Tuning an antibody Fv against a Bacillales DUF6985 protein

A histidine, in a loop just after two glutamates and a proline, is our landmark on this target, a DUF6985 domain-containing protein from Bacillales. Nearby lies a glutamate-rich helical surface. The structures and effects we discuss come from prediction, and real binding may differ.

Here is the target: MFGHEKLLALSIDAEFEDAQIIAYKFFFRNMNELLMNAEDEILKYYLEVIEEYRERLGEKFADKMAPVISNKEELSKLIEPKRLLFPMVFDERVRQVGLLLESTWEPEHGLAVKFEDEKIVEVGYQDIVL

Here is our starting Fv, the first lead: VH: DVQLVESGGGLVQPGGSRKLSCAASGFTFNDYSMHWVRQAPEKGLEWVAYIGIDEELKYYADTVKGRFTISRDNPKNTLFLQMTSLRSEDTAMYYCARSTSRELPHPGALLVWGAGTTVTVSS VL: DIQLTQSPASLAVSLGQRVTISCRASESLRGLRYIYLQWYQQKPGQPPKLLIYAASKLASGVPARFSGSGSGTDFSLNIHPVEEDDIAMYFCQQSRKLPWTFGGGTKLEIK

Backbone model:
Amino acid sequence: MFGHEKLLALSIDAEFEDAQIIAYKFFFRNMNELLMNAEDEILKYYLEVIEEYRERLGEKFADKMAPVISNKEELSKLIEPKRLLFPMVFDERVRQVGLLLESTWEPEHGLAVKFEDEKIVEVGYQDIVL
Amino acid sequence: DVQLVESGGGLVQPGGSRKLSCAASGFTFNDYSMHWVRQAPEKGLEWVAYIGIDEELKYYADTVKGRFTISRDNPKNTLFLQMTSLRSEDTAMYYCARSTSRELPHPGALLVWGAGTTVTVSS
Amino acid sequence: DIQLTQSPASLAVSLGQRVTISCRASESLRGLRYIYLQWYQQKPGQPPKLLIYAASKLASGVPARFSGSGSGTDFSLNIHPVEEDDIAMYFCQQSRKLPWTFGGGTKLEIK
């Protein structure tokens, strides 16, 4: 149990099939490590996109919504994990998990991390997992 | 189903005030940032104001800053534009507009528009 | 602020012809993952309607005779073949930097 963490809502689309059950079991077995890896990949993503977001937001909002940071502790103040998604899969040999988050720099479209077989394959807008 | 309906326009004297409303239906209002865009006669479109999902996140065009206030009442699914110190150059059709969904993100695209309400500032 | 210059300001064409509308931005609209340029159609007496997003992608329900193209500062909206239903004003819009801005508009008429 992750009692020290915040509460993530679980979303299971339609009826829970064998592939989704397996993805759920594998993810929860390694959850702390996978979430740590997600924070690392989100930091890399943020550092890639921060200047573009700061330019879009302008002087008034850039420091508030897209501050310059250098570490994961600072990043944790900018994101909020909200939901784990276990989608129905096209290829049953691939375990898929989506982590949905809110971010301060992109409140309209949010943030997502896509996992395949417990490896992060993409960070971006939430449409990568929806 | 998805609809935005503006109201509250009309004739007003220079220096006057007016509050516009935009009633939203057919979608979860709280999940979207909202915008006001205006169109003066024989002129193009001008973005006026933005309000985020967080009601404290507000941005105004320089032409209206200090005179207009955007706000929202999420329980009532209503967007507002409070206009003060109105000038003749504020005469326009005022549209409310909504951004795109998270399932089909279009950064900065204004997908849903109301029919508009006209504000006429003249003596 | 990013200025958008549209040309021509107006034009009249025969049904079935090709129309190209130009939009030039005062600075690049290209981001790392997106191009921040939209096109809107506004028919007489109606609000604007989104036609094109990300410079070249058609919004849902928009006919394939509309297309968009462009690099970082130079963009085009193409209509071919022109139909009577296309009588409207057309606006480009940038969302690269606040404040968002629109082009001055192009009026399309049918001869």

Numbering runs sequentially along each chain. Binder residues are marked VH or VL; unmarked residues are the target's. At the outset, CDR-H3 lies against Glu108 and His109, while VL meets the helical Glu48, Glu52, Glu55 and Arg56.

1. Mutant VH D54N/S101G/P105G; predicted binding is preserved. In CDR-H3, VH Gly101 gains a backbone hydrogen bond to His109, but VH Gly105 gives up most of the proline's packing on His109, Tyr125 and Asp127. VH position 54 makes no steady contact either way. Gains and losses may cancel, and we keep the starting design.

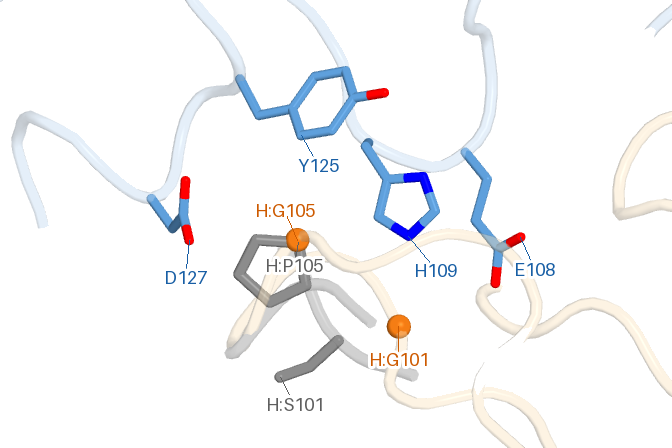
VH P105G/S101G near Glu108, His109, Tyr125 and Asp127, with old side chains gray, new ones orange and target residues blue. Here and below, any dashes link polar atoms that lie close in one sampled model; the text counts only contacts that most of the models share.

2. VH Y50W/E103L with VL Y36K is predicted to leave the binder holding the target far less tightly. No reliable pose emerges. In the current lead, VL Tyr36 of CDR-L1 hydrogen-bonds to Glu52 and packs against Arg56, where lysine might be repelled. But VH Glu103's packing on Leu130 and VH Tyr50's light touch on Glu108 are also at stake.

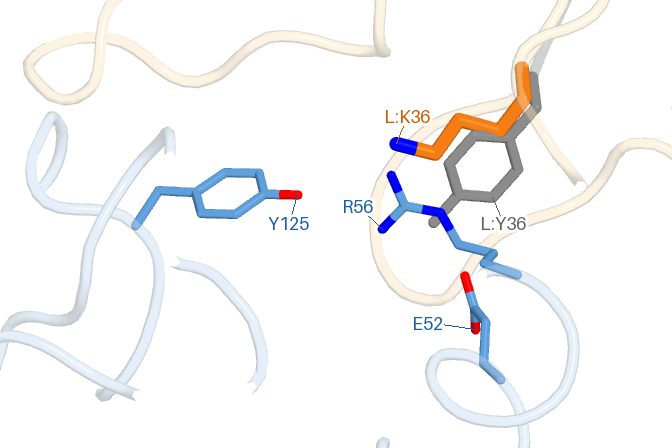
VL Y36K, overlaid near Glu52, Arg56 and Tyr125.

3. For the VH S33R/Y59W/R102N variant, modelled binding deteriorates sharply, and the pose is uncertain. VH Arg102 normally forms a salt bridge with Glu102 and hydrogen-bonds to the backbone of Pro107 and Glu108; asparagine lacks its reach and charge. Arginine may also crowd the spot where VH Ser33 bonds to Glu108. VH Tyr59 only grazes Phe61.

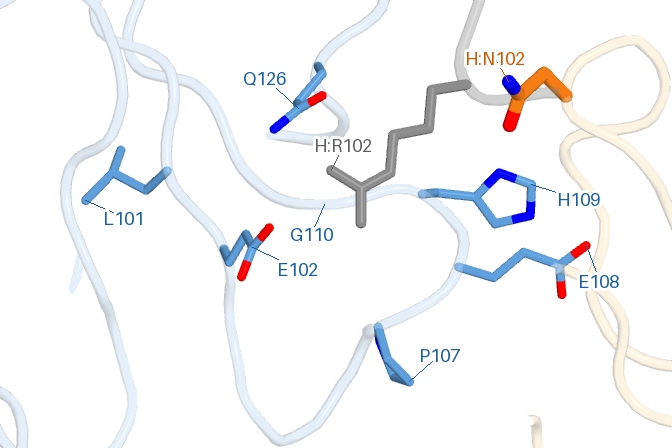
VH R102N near Glu102, Pro107, Glu108 and His109.

4. Mutant VH S101G/P105G with VL L32V; predicted binding is enhanced. The glycines behave as in mutant 1. In CDR-L1, VL Val32 keeps the leucine's packing on Glu48 and backbone bond to Glu52, and adds packing on Val49. The edge over mutant 1 could come from that fit or from retaining VH Asp54. This becomes the current lead.

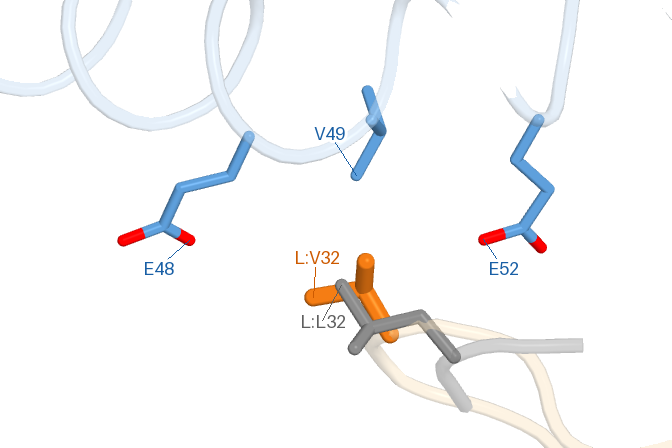
VL L32V beside Glu48, Val49 and Glu52.

5. VH Y32N/G101S with VL R33F is expected to leave the binder much weaker. We get no trustworthy pose. VL Arg33 pairs with Glu48 and hydrogen-bonds to the Val123 backbone, and phenylalanine can do neither. That is a plausible cause, though VH Gly101 at His109 and VH Tyr32 at the edge of Glu108 change too.

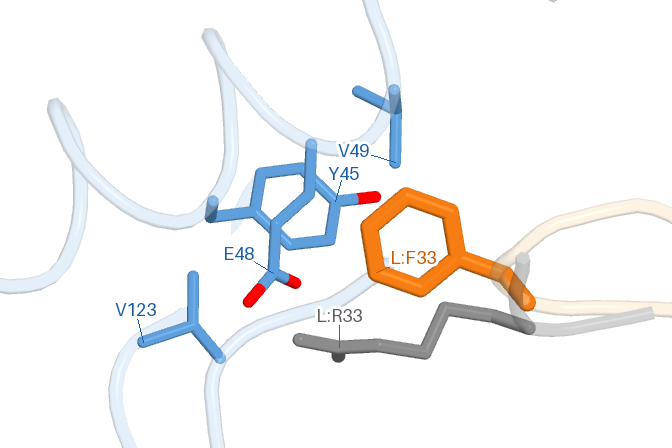
VL R33F, overlaid near Tyr45, Glu48, Val49 and Val123.

6. For the VH S99D plus VL R30L/L98N variant, computed binding deteriorates. VH Ser99 hydrogen-bonds to Glu108, whereas aspartate sets one negative charge beside another. That repulsion seems to outweigh a new bond from VL Asn98 to the Arg56 backbone. VL position 30 has no steady contact before or after.

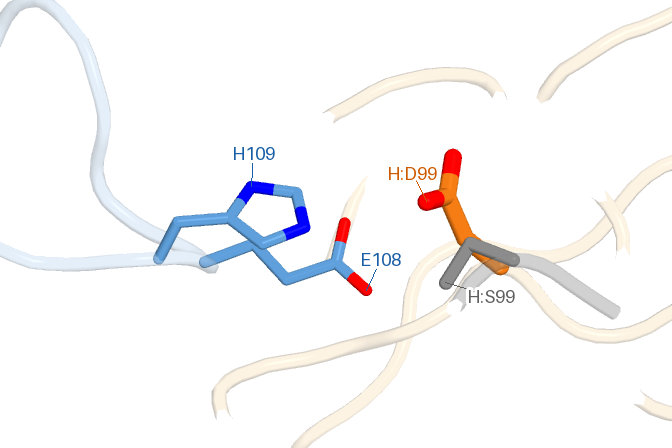
VH S99D beside Glu108 and His109.

7. Mutant VH G101S with VL S95D/R96D; predicted binding is greatly diminished, with no dependable pose. In CDR-L3, VL Arg96 forms a salt bridge with Glu55, so aspartate would turn attraction into repulsion. We cannot separate this from the changes at VL Ser95, which brushes Arg56, and VH Gly101.

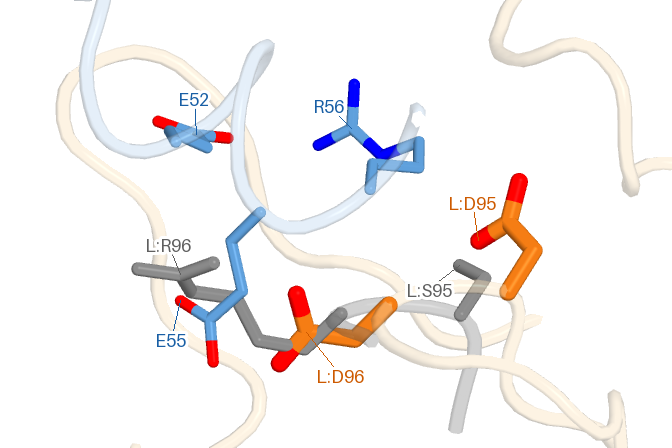
VL R96D/S95D near Glu52, Glu55 and Arg56.

8. VH H106Y with VL Y34W/R96E is predicted to leave the binder far weaker. Again the pose is unresolved, and again an acid replaces the partner of Glu55, which suggests a shared cause. Larger rings might also fit poorly where VL Tyr34 rests on Tyr125 and VH His106 skims His109.

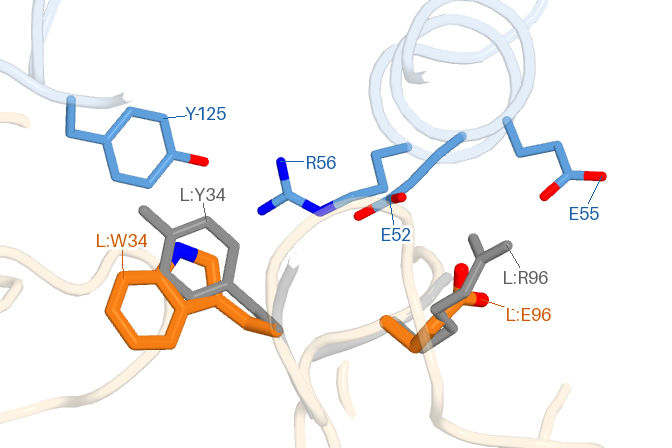
VL R96E/Y34W, overlaid near Glu52, Glu55, Arg56 and Tyr125.

9. For the VH L104I plus VL S95D/L98Q variant, modelled binding improves. Two CDR-L3 positions that hardly reached Arg56 now engage it: VL Asp95 makes a salt bridge and a backbone hydrogen bond, and VL Gln98 bonds to the arginine's backbone. VH Ile104 stays peripheral, while VH Thr100 gains bonds to His109 and VH Gly105 to Asp127. The acid now faces a positive charge, a likely benefit, though no mutation is tested alone. We carry all three into the current lead.

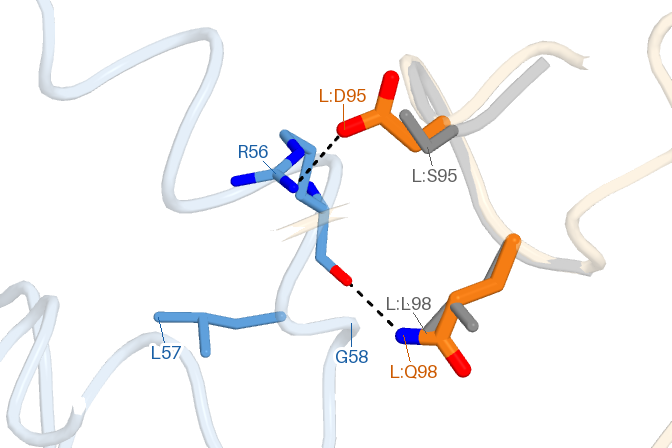
VL L98Q/S95D beside Arg56, Leu57 and Gly58.

10. Mutant VH E103K/G108D with VL R96H; predicted binding is strongly diminished. VL His96 loses the arginine's salt bridge to Glu55, and VH Asp108 brings a like charge close to the target's Glu108. Both look unfavorable. VH Lys103, like the glutamate before it, only grazes Asp127.

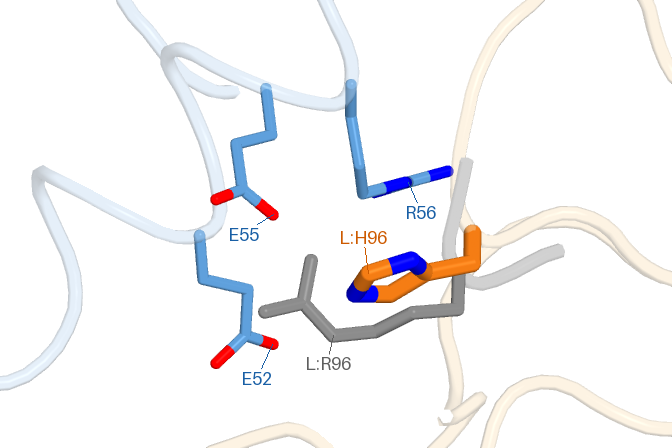
VL R96H near Glu52, Glu55 and Arg56.

11. VH S33I/E103M/G108Y is expected to leave the binder gripping much less tightly. The pose shifts, and VH Ile33 in CDR-H1 loses both of the serine's hydrogen bonds to Glu108. VH Met103 finds Pro107, but VH Tyr108 scarcely engages Arg56 and Leu57. The missing hydroxyl, or bulk in place of glycine, may displace the Fv.

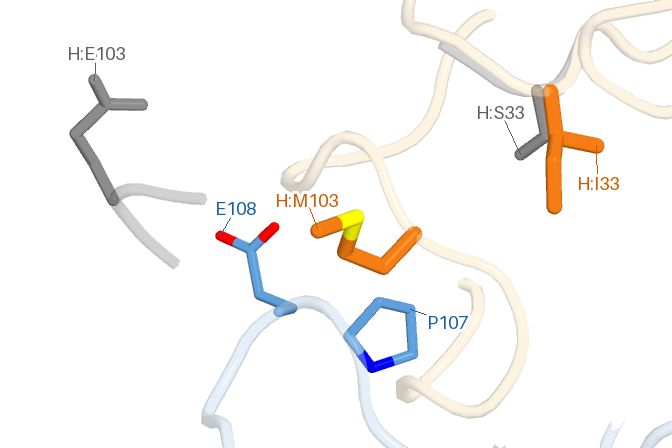
VH E103M/S33I, old and new superposed, near Pro107 and Glu108.

12. For the VH G101S plus VL Y34R/Q98L variant, computed binding persists about unchanged. VL Arg34 still packs on Tyr125 but loses the tyrosine's bond to Tyr45. The two reversions drop bonds to His109 and the Arg56 backbone. These losses do not explain the tie, but it suggests that VH G101S was not the main problem in mutants 5 and 7. The current lead stands.

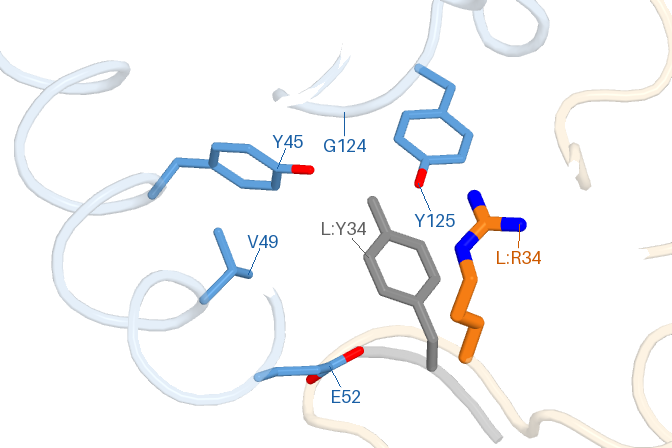
VL Y34R near Tyr45, Glu52 and Tyr125.

13. Mutant VH Y32F/I104F/G108I; predicted binding is severely diminished. In a shifted pose, VH Phe104 packs on Leu57, Phe61 and Met65, and VH Ile108 on Arg56. Meanwhile VH Phe32 drifts from Glu108, and VH Ser33 loses its bonds there. The new hydrophobic contacts apparently cannot repay that displacement.

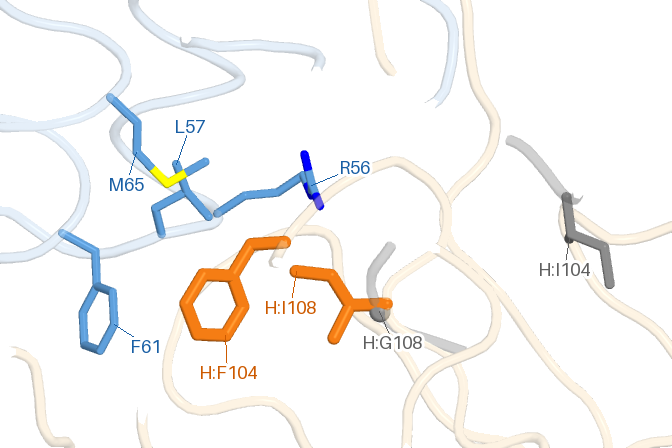
VH I104F/G108I, old and new superposed, near Arg56, Leu57, Phe61 and Met65.

14. VH H106Y with VL G31R/R33F is predicted to leave the binder holding the target far more loosely. VL Phe33 still packs on Tyr45 and Val49, but the Glu48 salt bridge and Val123 bond vanish. VL Arg31 leans on Glu52, while VL Val32 loses its hold there; VH Tyr106 remains marginal. Together with mutant 5, this suggests that packing cannot replace the polar contacts of VL Arg33.

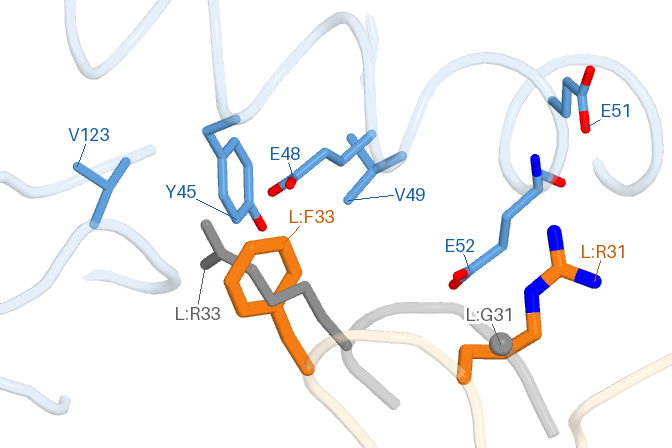
VL R33F/G31R near Tyr45, Glu48, Val49, Glu52 and Val123.

15. For the VH G101Q/R102L plus VL Q98E variant, modelled binding deteriorates steeply. No credible pose remains. Leucine cannot reproduce the side-chain bonds of VH Arg102 to Glu102, Gln126 and the loop backbone. Added bulk at VH position 101, beside His109, and a new charge at VL position 98, beside the Arg56 backbone, may contribute.

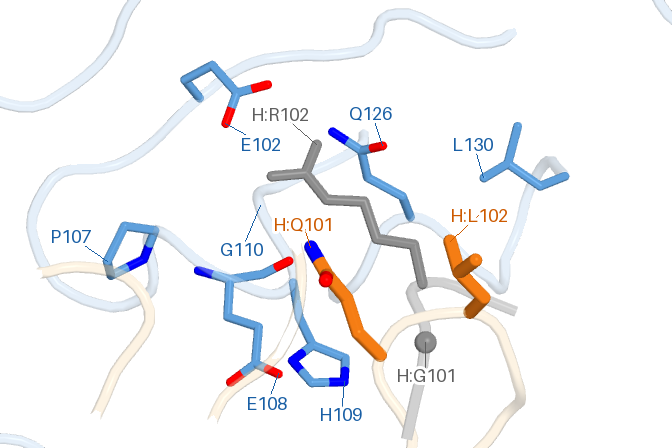
VH R102L/G101Q, overlaid near Glu102, Pro107, Glu108, His109 and Gln126.

16. Mutant VH L57V/R102Y with VL V32Y; predicted binding is diminished. VH Tyr102 packs on Gln126 and Leu130 but loses the arginine's salt bridge and hydrogen bonds. In CDR-H2, VH Val57 keeps Phe61 but no longer reaches Met65, while VL Tyr32 retains the valine's contacts. The ring's packing may explain why this loss is milder than with asparagine or leucine at VH position 102.

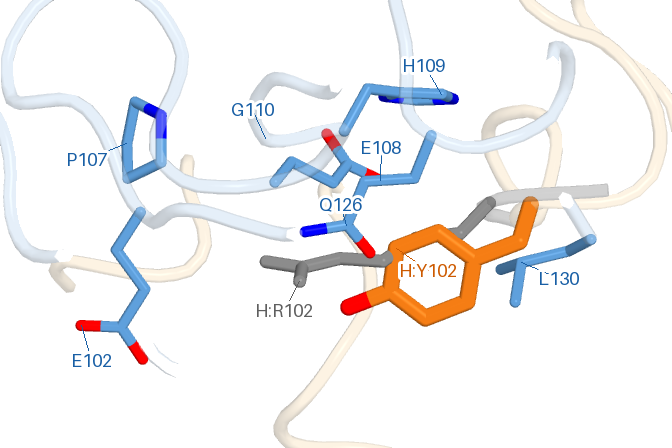
VH R102Y near Glu102, His109, Gln126 and Leu130.

Our best design is therefore mutant 9, carrying VH S101G/L104I/P105G and VL L32V/S95D/L98Q. It has a confidently modelled interface and is predicted to bind better than the start.

Here is its sequence: VH: DVQLVESGGGLVQPGGSRKLSCAASGFTFNDYSMHWVRQAPEKGLEWVAYIGIDEELKYYADTVKGRFTISRDNPKNTLFLQMTSLRSEDTAMYYCARSTGREIGHPGALLVWGAGTTVTVSS VL: DIQLTQSPASLAVSLGQRVTISCRASESLRGVRYIYLQWYQQKPGQPPKLLIYAASKLASGVPARFSGSGSGTDFSLNIHPVEEDDIAMYFCQQDRKQPWTFGGGTKLEIK

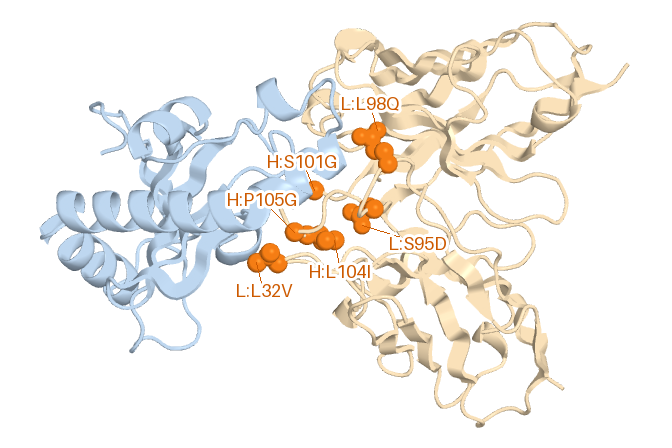
The final complex, with the target pale blue, the binder pale orange and the changed side chains as orange spheres.

So what does this target want? Since every mutant combines changes, we are reading patterns. The predictions favor arginines at VH 102, VL 33 and VL 96, paired with Glu102, Glu48 and Glu55. Around Glu108 and His109 they favor small hydrogen-bonding residues: VH Ser33, Ser99 and Thr100. Arg56 appears to welcome an acid at VL 95, with VL Tyr36 packed alongside and VL Gln98 as an optional backbone partner. VH Leu57 and Tyr59 supply nonpolar packing around Phe61, and VL position 34 tolerates tyrosine or arginine against Tyr125.

The predictions disfavor acids facing Glu55 or Glu108, anything larger than the glycine at VH 108, and bulk at VH 33. Above all, they disfavor trading an arginine's salt bridge for packing alone.